The surface this binder covers lies on the head-to-tail stopper protein from Brevibacterium. It centres on a short helix near the N-terminus, where an acidic side chain sits among leucines and a phenylalanine, and it spills onto the neighbouring loops and strands.

The target's sequence is MADELELFWVHKTTVRTYEGSGPFGETYAAPVDVPCFIDSTRKLVRDQTGREVVAEATIQGPVTHAAKFTPESLATINGAERTVLTVATHYSGSLGLPDHFEVTTT

The binder is a nanobody of 118 residues, which starts as QVQLVESGGGLVQPGGSLRLSCVASGFTSSTYLMNWFRQAPGKEREFVAGVFSYNGNTYYADSVKGRFTVSRDDAKNTVYLQMNSLKPEDTGVYYCKRLSPPPLIALWGQGTQVTVSS

Predicted starting complex, target first:
């Protein structure tokens, strides 16, 4: 199926990928704009430590940008930087579902 | 349980009109991309027309522009395809396909046959 999924990416987020902690605080990559769909419905998710936290938004987008979103990365929603909480990449292969990433943020 | 059901197909002469319906049930999100596809015997499915509920934008294949119109009635959870000035090359099985979050999934209906013949 050609790029019908691209019609879904009507939003944009600017992501600054987390690169680690140093003596001057946290380090992030240069900002990159990523086409996406942003859903601001609150939901309960489990972070990388297994702790339940409230996600304030979910961002979905093309799988080619998935690697830019790691936990602790910053994604801009409506002019505010939000912290990436969870990351999933969906490769449907056999079901005809779209390949996409899904991240949750603060 | 989620479901898409197409209806409205039939046999029609060239130049005639049909209106197809795609009724959705069991979905929890009001955000969706609903597309019509068609498949003629021995050919791959091809995109015909679609609508994105989020912004109301509609999309048409070049072969149907000016003849087909997509519309929606959200109170009835229904997307329509009005097909005017039908040609023999419009013959095929017409499917609706819905993409909707969360997570982003795609679902196909069973299809409805449209036959345009003298």
């Amino acid at each position: 199926m050609a790029d019908e999924l691209e019609l879904f990416w009507v939003h944009k987020t600017t992501v600054r990928t987390y690169e680690g902690s140093g003596p001057f605080g946290e380090t992030y990559a240069a900002p990159v704009d990523v086409p996406c769909f942003i859903d601001s419905t609150r939901k309960l998710v489990r972070d990388q430590t297994g702790r339940e936290v409230v996600a304030e938004a979910t961002i979905q987008g093309p799988v080619t940008h998935a690697a830019k979103f790691t936990p602790e990365s910053l994604a801009t929603i409506n002019g505010a930087e939000r912290t990436v909480l969870t990351v999933a990449t969906h490769y449907s292969g056999s079901l005809g579902l779209p390949d996409h990433f899904e991240v949750t943020t603060t | 349980q989620v479901q898409l059901v197409e209806s409205g197909g039939g046999l029609v002469q060239p130049g005639g009109s049909l209106r197809l319906s795609c009724v959705a049930s069991g979905f929890t999100s009001s955000t969706y991309l609903m597309n019509w596809f068609r498949q003629a015997p021995g050919k791959e499915r091809e995109f015909v027309a679609g609508v994105f509920s989020y912004n109301g934008n509609t999309y048409y294949a070049d072969s149907v522009k000016g003849r087909f119109t997509v519309s929606r009635d959200d109170a009835k959870n229904t997307v329509y395809l009005q097909m005017n000035s039908l040609k023999p090359e419009d013959t095929g099985v017409y499917y609706c396909k819905r993409l909707s979050p969360p997570p982003l999934i795609a679902l196909w209906g069973q299809g409805t046959q449209v036959t345009v013949s003298s």

Every structure and outcome here is a computer model's educated guess, and nothing has been measured. Residues are numbered straight along each chain, without an antibody numbering scheme.

At the outset, the binder's Asn35 and Lys97 meet the target's Glu4 with a hydrogen bond and a salt bridge. Its Leu33, Phe52, Pro101 and Leu104 gather around the target's Phe8. Each round makes one or more swaps in the baseline, meaning the best design so far, and is judged against it.

The thing to know about L99H, our first round, is that it is predicted to weaken the interaction. The binder's Leu99, in CDR3, rests against the target's Glu4 and Pro98. With histidine there, the model cannot place the binder with confidence. A flat, polar ring may be a poor substitute for leucine's greasy branches, even beside an acid.

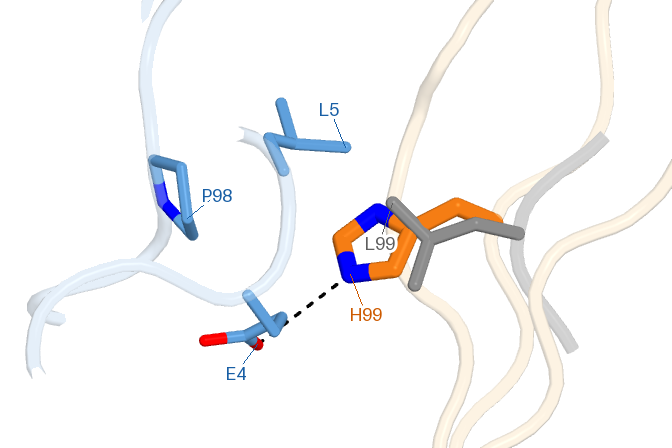
L99H beside the target's Glu4, Leu5 and Pro98, with the old side chain in gray, the new one in orange and target residues in blue. Dashes in these pictures mark polar contacts in a single prediction; a bond that most other predictions lack is treated as absent in the text.

Here's my read on N35R+Y59R: probably a loss in predicted affinity. The binder's Asn35, in CDR1, hydrogen-bonds to the target's Glu4, while Tyr59, in CDR2, leans on the target's Leu7. No reliable arrangement emerges for the variant. Arginine might seem a natural partner for glutamate, but it is far longer than asparagine, and the binder's Lys97 already supplies a positive charge. Either swap could be responsible.

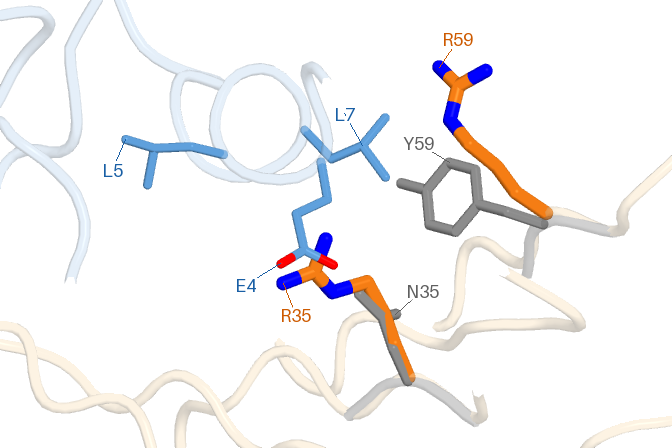
N35R+Y59R laid onto the earlier design's pose, with the target's Glu4, Leu5 and Leu7.

Seemingly, Y59M+A106G has a lower computed affinity than the baseline. Methionine keeps tyrosine's contact with the target's Leu7. In CDR3, Ala106 only grazes the target's Gly96, Leu97 and Pro98, and glycine grazes just Leu97. Some contacts appear elsewhere, but the binder's Asn35 loses its hydrogen bond to the target's Glu4, which may outweigh them.

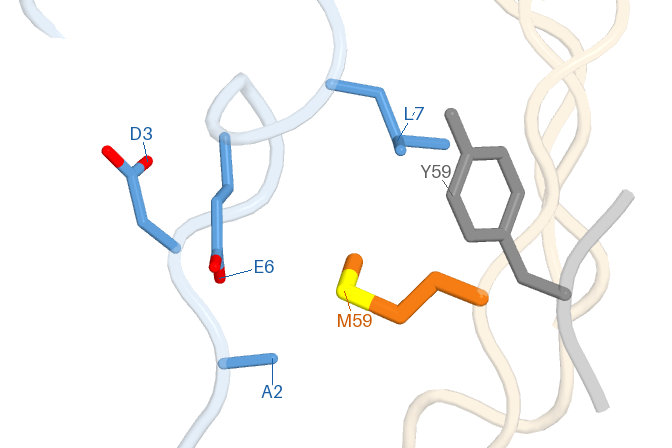
Y59M near the target's Ala2, Asp3, Glu6 and Leu7.

Putting L33Y+Y59F into the binder weakens binding, according to the prediction. Leu33, in CDR1, normally sits against the target's Phe8, and Tyr59 against its Leu7, but the variant's placement is uncertain. The swap at 59 merely removes a hydroxyl, so I suspect the bulky ring at 33, though this pair cannot prove it.

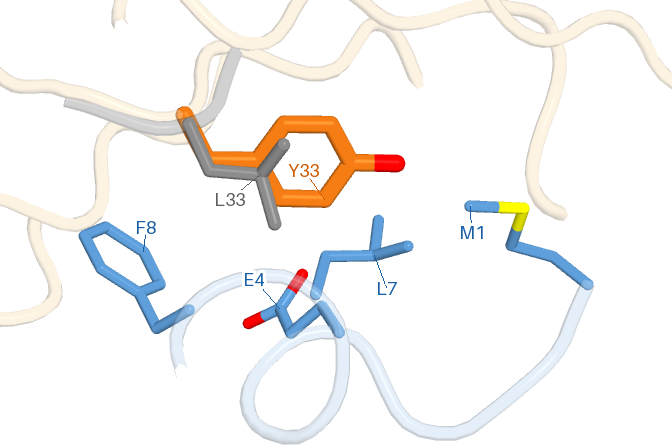
L33Y with the target's Met1, Glu4, Leu7 and Phe8.

Set against the baseline, T31S+P103K is predicted to be far inferior. Thr31, in CDR1, touches the target's Phe37, and Pro103, in CDR3, skims its Gln60 and Glu102. The model finds no convincing fit for the variant. Serine gives up a methyl group, and lysine replaces a rigid ring with a long, charged chain. Whatever attraction it might have to the target's Glu102 does not rescue the pair.

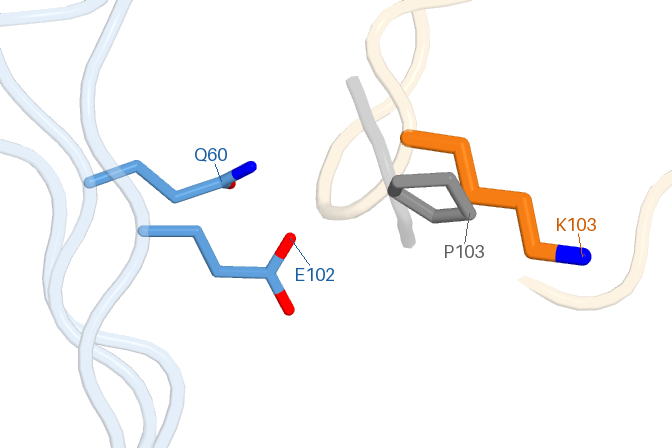
P103K next to the target's Gln60 and Glu102.

The modelled complex with F52W+L104T is likely much looser than the baseline's. The binder's Phe52, in CDR2, contacts the target's Phe8, Val10 and Phe37. Its Leu104, in CDR3, nestles among the target's Phe8, Trp9, Pro98 and His100. The variant has no trustworthy placement. Tryptophan could crowd one nonpolar patch, while small, polar threonine could leave the other underfilled.

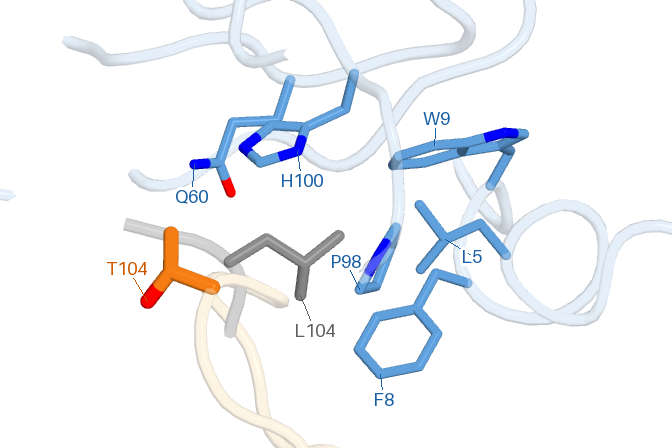
L104T among the target's Leu5, Phe8, Trp9, Gln60, Pro98 and His100.

What to know about L33S+Y59P is that it is expected to weaken the interaction sharply. The original side chains cover the target's Phe8 and Leu7, and without them the model is unsure where the binder goes. Serine offers little nonpolar surface, and proline may distort the backbone where CDR2 runs into a strand.

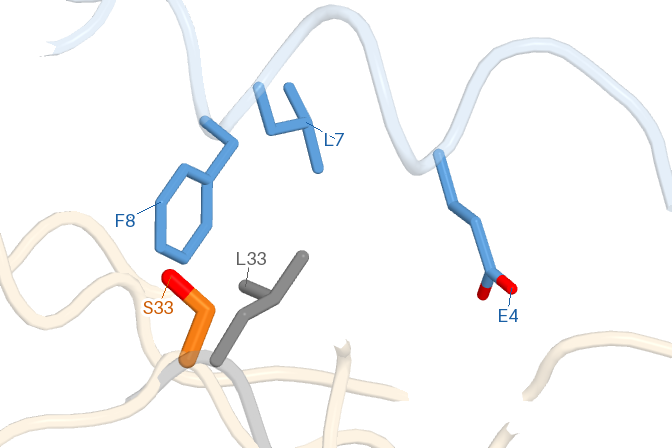
L33S laid onto the earlier design's pose, with the target's Glu4, Leu7 and Phe8.

My read on T31I: probably no real difference in predicted affinity. Isoleucine keeps threonine's contact with the target's Phe37 and also reaches Phe8. Meanwhile, the binder's Leu33 trades the target's Phe8 for Glu4. Contact seems to be redistributed more than added, and the baseline keeps its threonine.

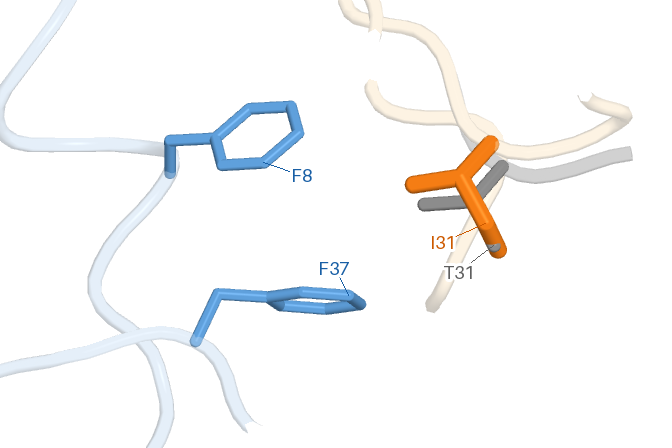
T31I beside the target's Phe8 and Phe37.

The computed affinity of Y59V seems about the same as the baseline's. Valine still reaches the target's Leu7, so that contact apparently needs no aromatic ring. Elsewhere, the binder's Leu33 moves from the target's Phe8 to Leu5, its Phe52 picks up Leu7, and its Pro101 picks up the target's Phe37. With no net gain, the starting design remains the baseline.

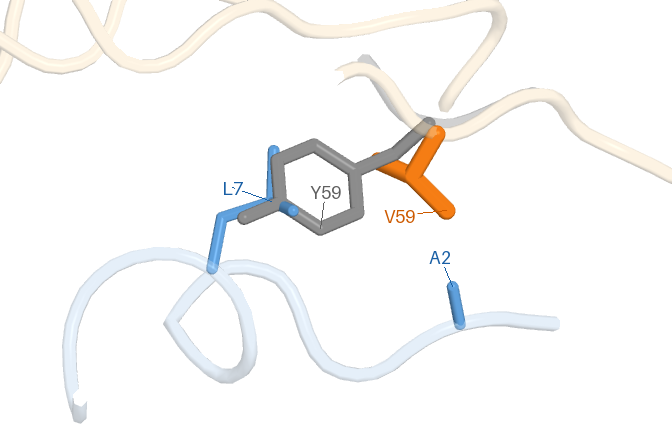
Y59V near the target's Ala2 and Leu7, with the old binder laid onto the new pose.

Y59F+L104F in the binder strengthens predicted binding. Phe59 stays on the target's Leu7. Phe104 keeps leucine's contacts with the target's Phe8, Trp9 and His100, lets go of Pro98, and adds Leu5 and Gln60. A broader ring plausibly fills this aromatic-lined patch better, although the two swaps share the credit.

The rest of the interface adjusts too. The binder's Thr31, Leu33 and Phe52 gain the target's Phe8, Glu4 and Leu7, respectively. Phe52 leaves the target's Phe37, and the binder's Tyr54 loses its hold on His11, hydrogen bond included. Both swaps enter the baseline.

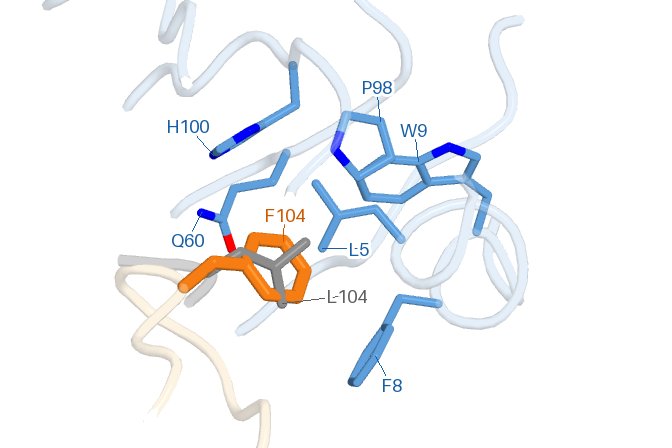
L104F among the target's Leu5, Phe8, Trp9, Gln60, Pro98 and His100.

Compared with this new baseline, T31I+Y54W comes out inferior in modelled binding. Ile31 touches the target's Phe8 and Phe37, as threonine now does, and Trp54, in CDR2, touches Val10 just as tyrosine does. The contacts don't explain the drop. T31I was neutral in the earlier background, which casts some suspicion on the tryptophan.

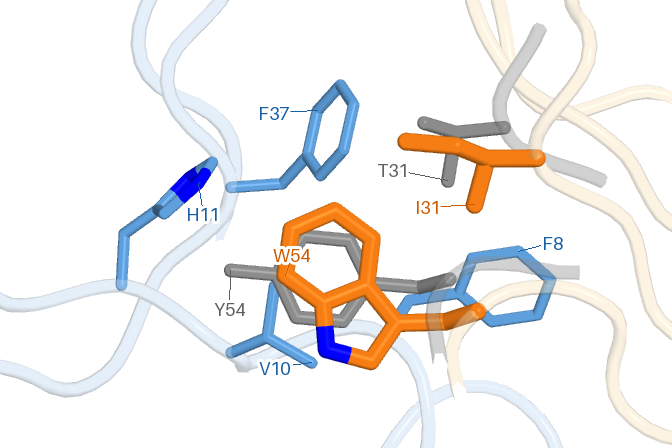
T31I+Y54W with the target's Phe8, Val10, His11 and Phe37.

With P103T, the predicted complex is likely tighter than the baseline's. Proline only brushes the target's Gln60 and Glu102, and threonine only brushes His100. The telling change is next door, where the backbone of the binder's Pro102 gains a hydrogen bond to the target's Gln60. Removing one proline from a run of them may let CDR3 settle into that bond. Pro102 gives up the target's Asp39, and the binder's Leu99 gives up Leu5, but the swap wins overall and is carried forward.

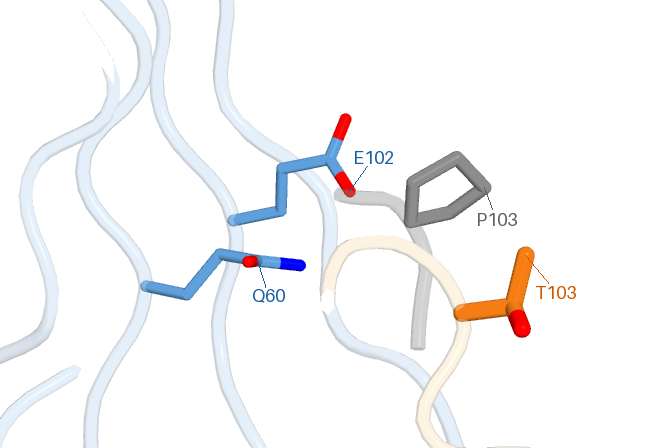
P103T next to the target's Gln60 and Glu102.

The thing about L33W+F52M is that it weakens the modelled interaction. Trp33 keeps leucine's contacts with the target's Glu4, Leu7 and Phe8, and even adds a hydrogen bond to Glu4. Met52 keeps Leu7 and Phe8 but loses phenylalanine's reach to the target's Val10. That loss, or the cost of fitting tryptophan, may exceed what the new bond is worth.

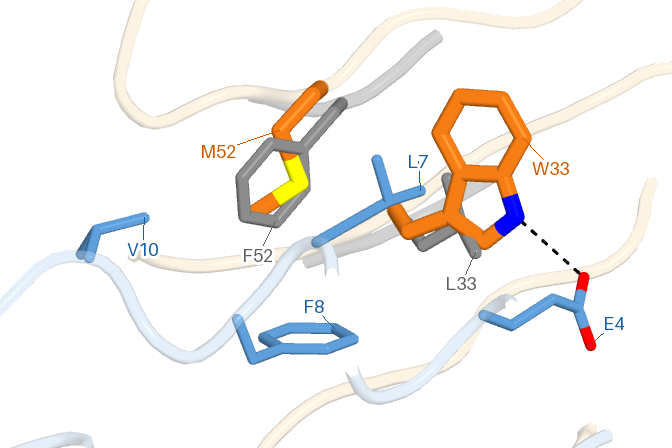
L33W+F52M with the target's Glu4, Leu7, Phe8 and Val10.

Here's how I read F59M+A106H: probably a gain in predicted affinity. Phe59 touches the target's Leu7, whereas methionine makes no consistent contact. Position 106 goes the other way, from an alanine with no lasting partner to a histidine resting on the target's Met1. That extension of the interface is the likelier source of the gain, though neither swap is tested alone. Both join the baseline.

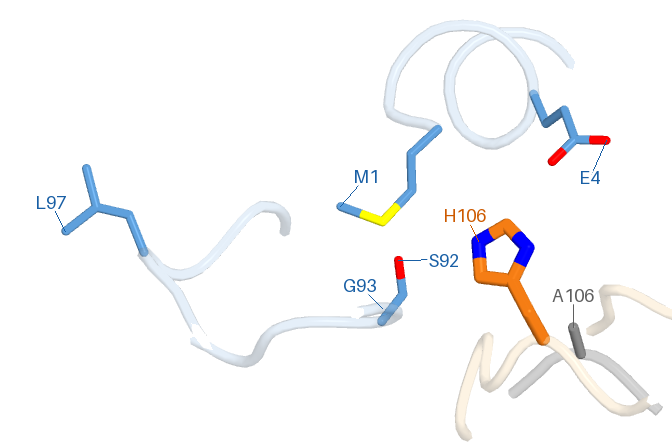
A106H with the target's Met1, Glu4, Ser92, Gly93 and Leu97.

P102Q+F104V appears to have a far lower computed affinity than the baseline. The binder's Pro102 provides the backbone bond to the target's Gln60, and Phe104 spans its Leu5, Phe8, Trp9, Gln60 and His100. The model cannot settle on a placement for the variant. Glutamine could in principle make the same backbone bond but may loosen the loop, and valine is probably too short to replace the ring.

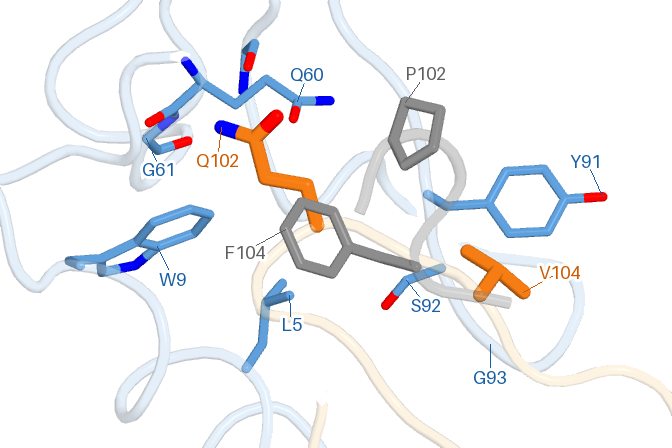
P102Q+F104V laid onto the earlier design's pose, with target residues including Leu5, Trp9, Gln60 and Tyr91.

Introducing Y32R+P101D is predicted to weaken binding greatly. Tyr32, in CDR1, makes only glancing contact with the target's Phe8, while Pro101, in CDR3, lies against its Phe8 and Phe37. Again, the variant's position is unresolved. Both swaps bring charge to a nonpolar patch, and burying aspartate against those rings would probably be costly.

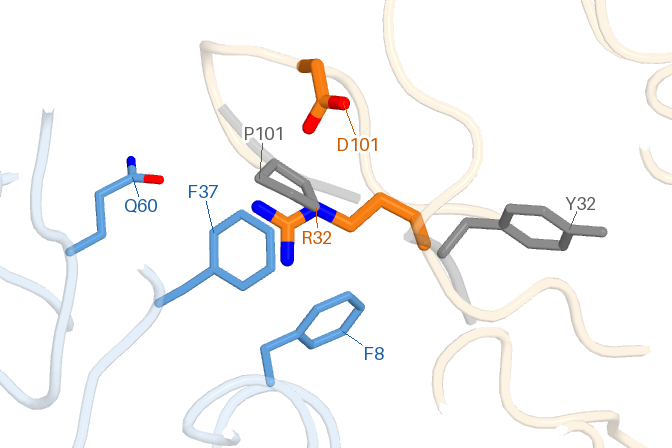
Y32R+P101D laid onto the earlier design's pose, with the target's Phe8, Phe37 and Gln60.

Held up to the baseline, P101G+F104L proves far inferior in predicted binding. Glycine loses proline's contacts with the target's Phe8 and Phe37 and merely skims Asp39. Leu104 retains only the target's Gln60 and His100. The whole binder shifts: its Thr31 leaves the target's Phe8, and its Asn35 trades the original bond to Glu4 for one to that residue's backbone. Leucine at 104 was workable in the starting design, so the loss of Pro101 may well contribute.

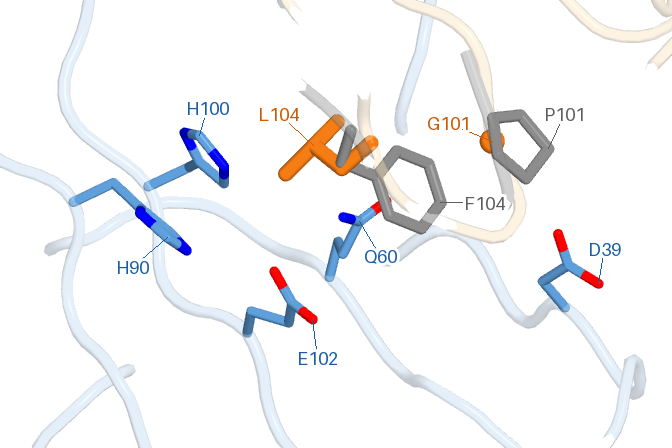
P101G+F104L with the target's Asp39, Gln60, His90, His100 and Glu102, with the old binder laid onto the new pose.

The best design overall differs from the start by Y59M+P103T+L104F+A106H. It is predicted to bind far better, and its interface is modelled with confidence.

Its sequence is QVQLVESGGGLVQPGGSLRLSCVASGFTSSTYLMNWFRQAPGKEREFVAGVFSYNGNTMYADSVKGRFTVSRDDAKNTVYLQMNSLKPEDTGVYYCKRLSPPTFIHLWGQGTQVTVSS

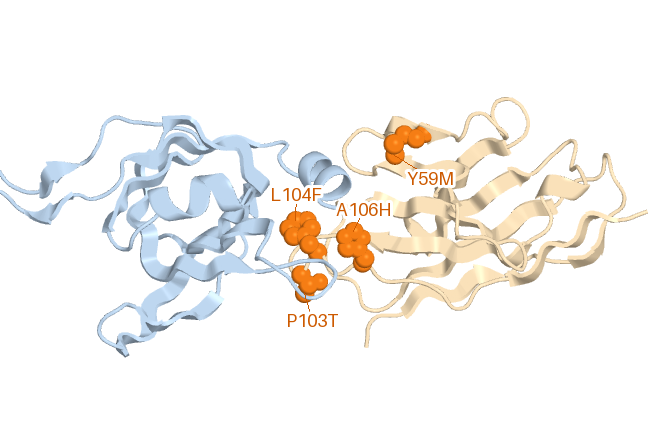
The whole final complex, with the target in pale blue, the binder in pale orange and the side chains that differ from the start as orange spheres.

So what does this target want? The predictions favor a snug, nonpolar cover over its Phe8, built from the binder's Thr31, Leu33, Phe52, Leu99, Pro101 and Phe104. They favor an aromatic ring at 104, reaching from the target's Leu5 to Trp9 and His100, and compact Asn35 alongside positive Lys97 to answer the target's Glu4. In CDR3, they favor prolines at 101 and 102 followed by threonine, an arrangement that allows a backbone bond to the target's Gln60.

At the edges, the preferred design has Tyr54 on the target's Val10 and His106 on its Met1, while position 59 seems to accept several nonpolar side chains. The predictions discourage histidine at 99 and, with the caveat that these swaps came in pairs, small side chains at 104, bulkier rings at 33, 52 or 54, serine at 33, arginine at 35, and new charges around the target's Phe8.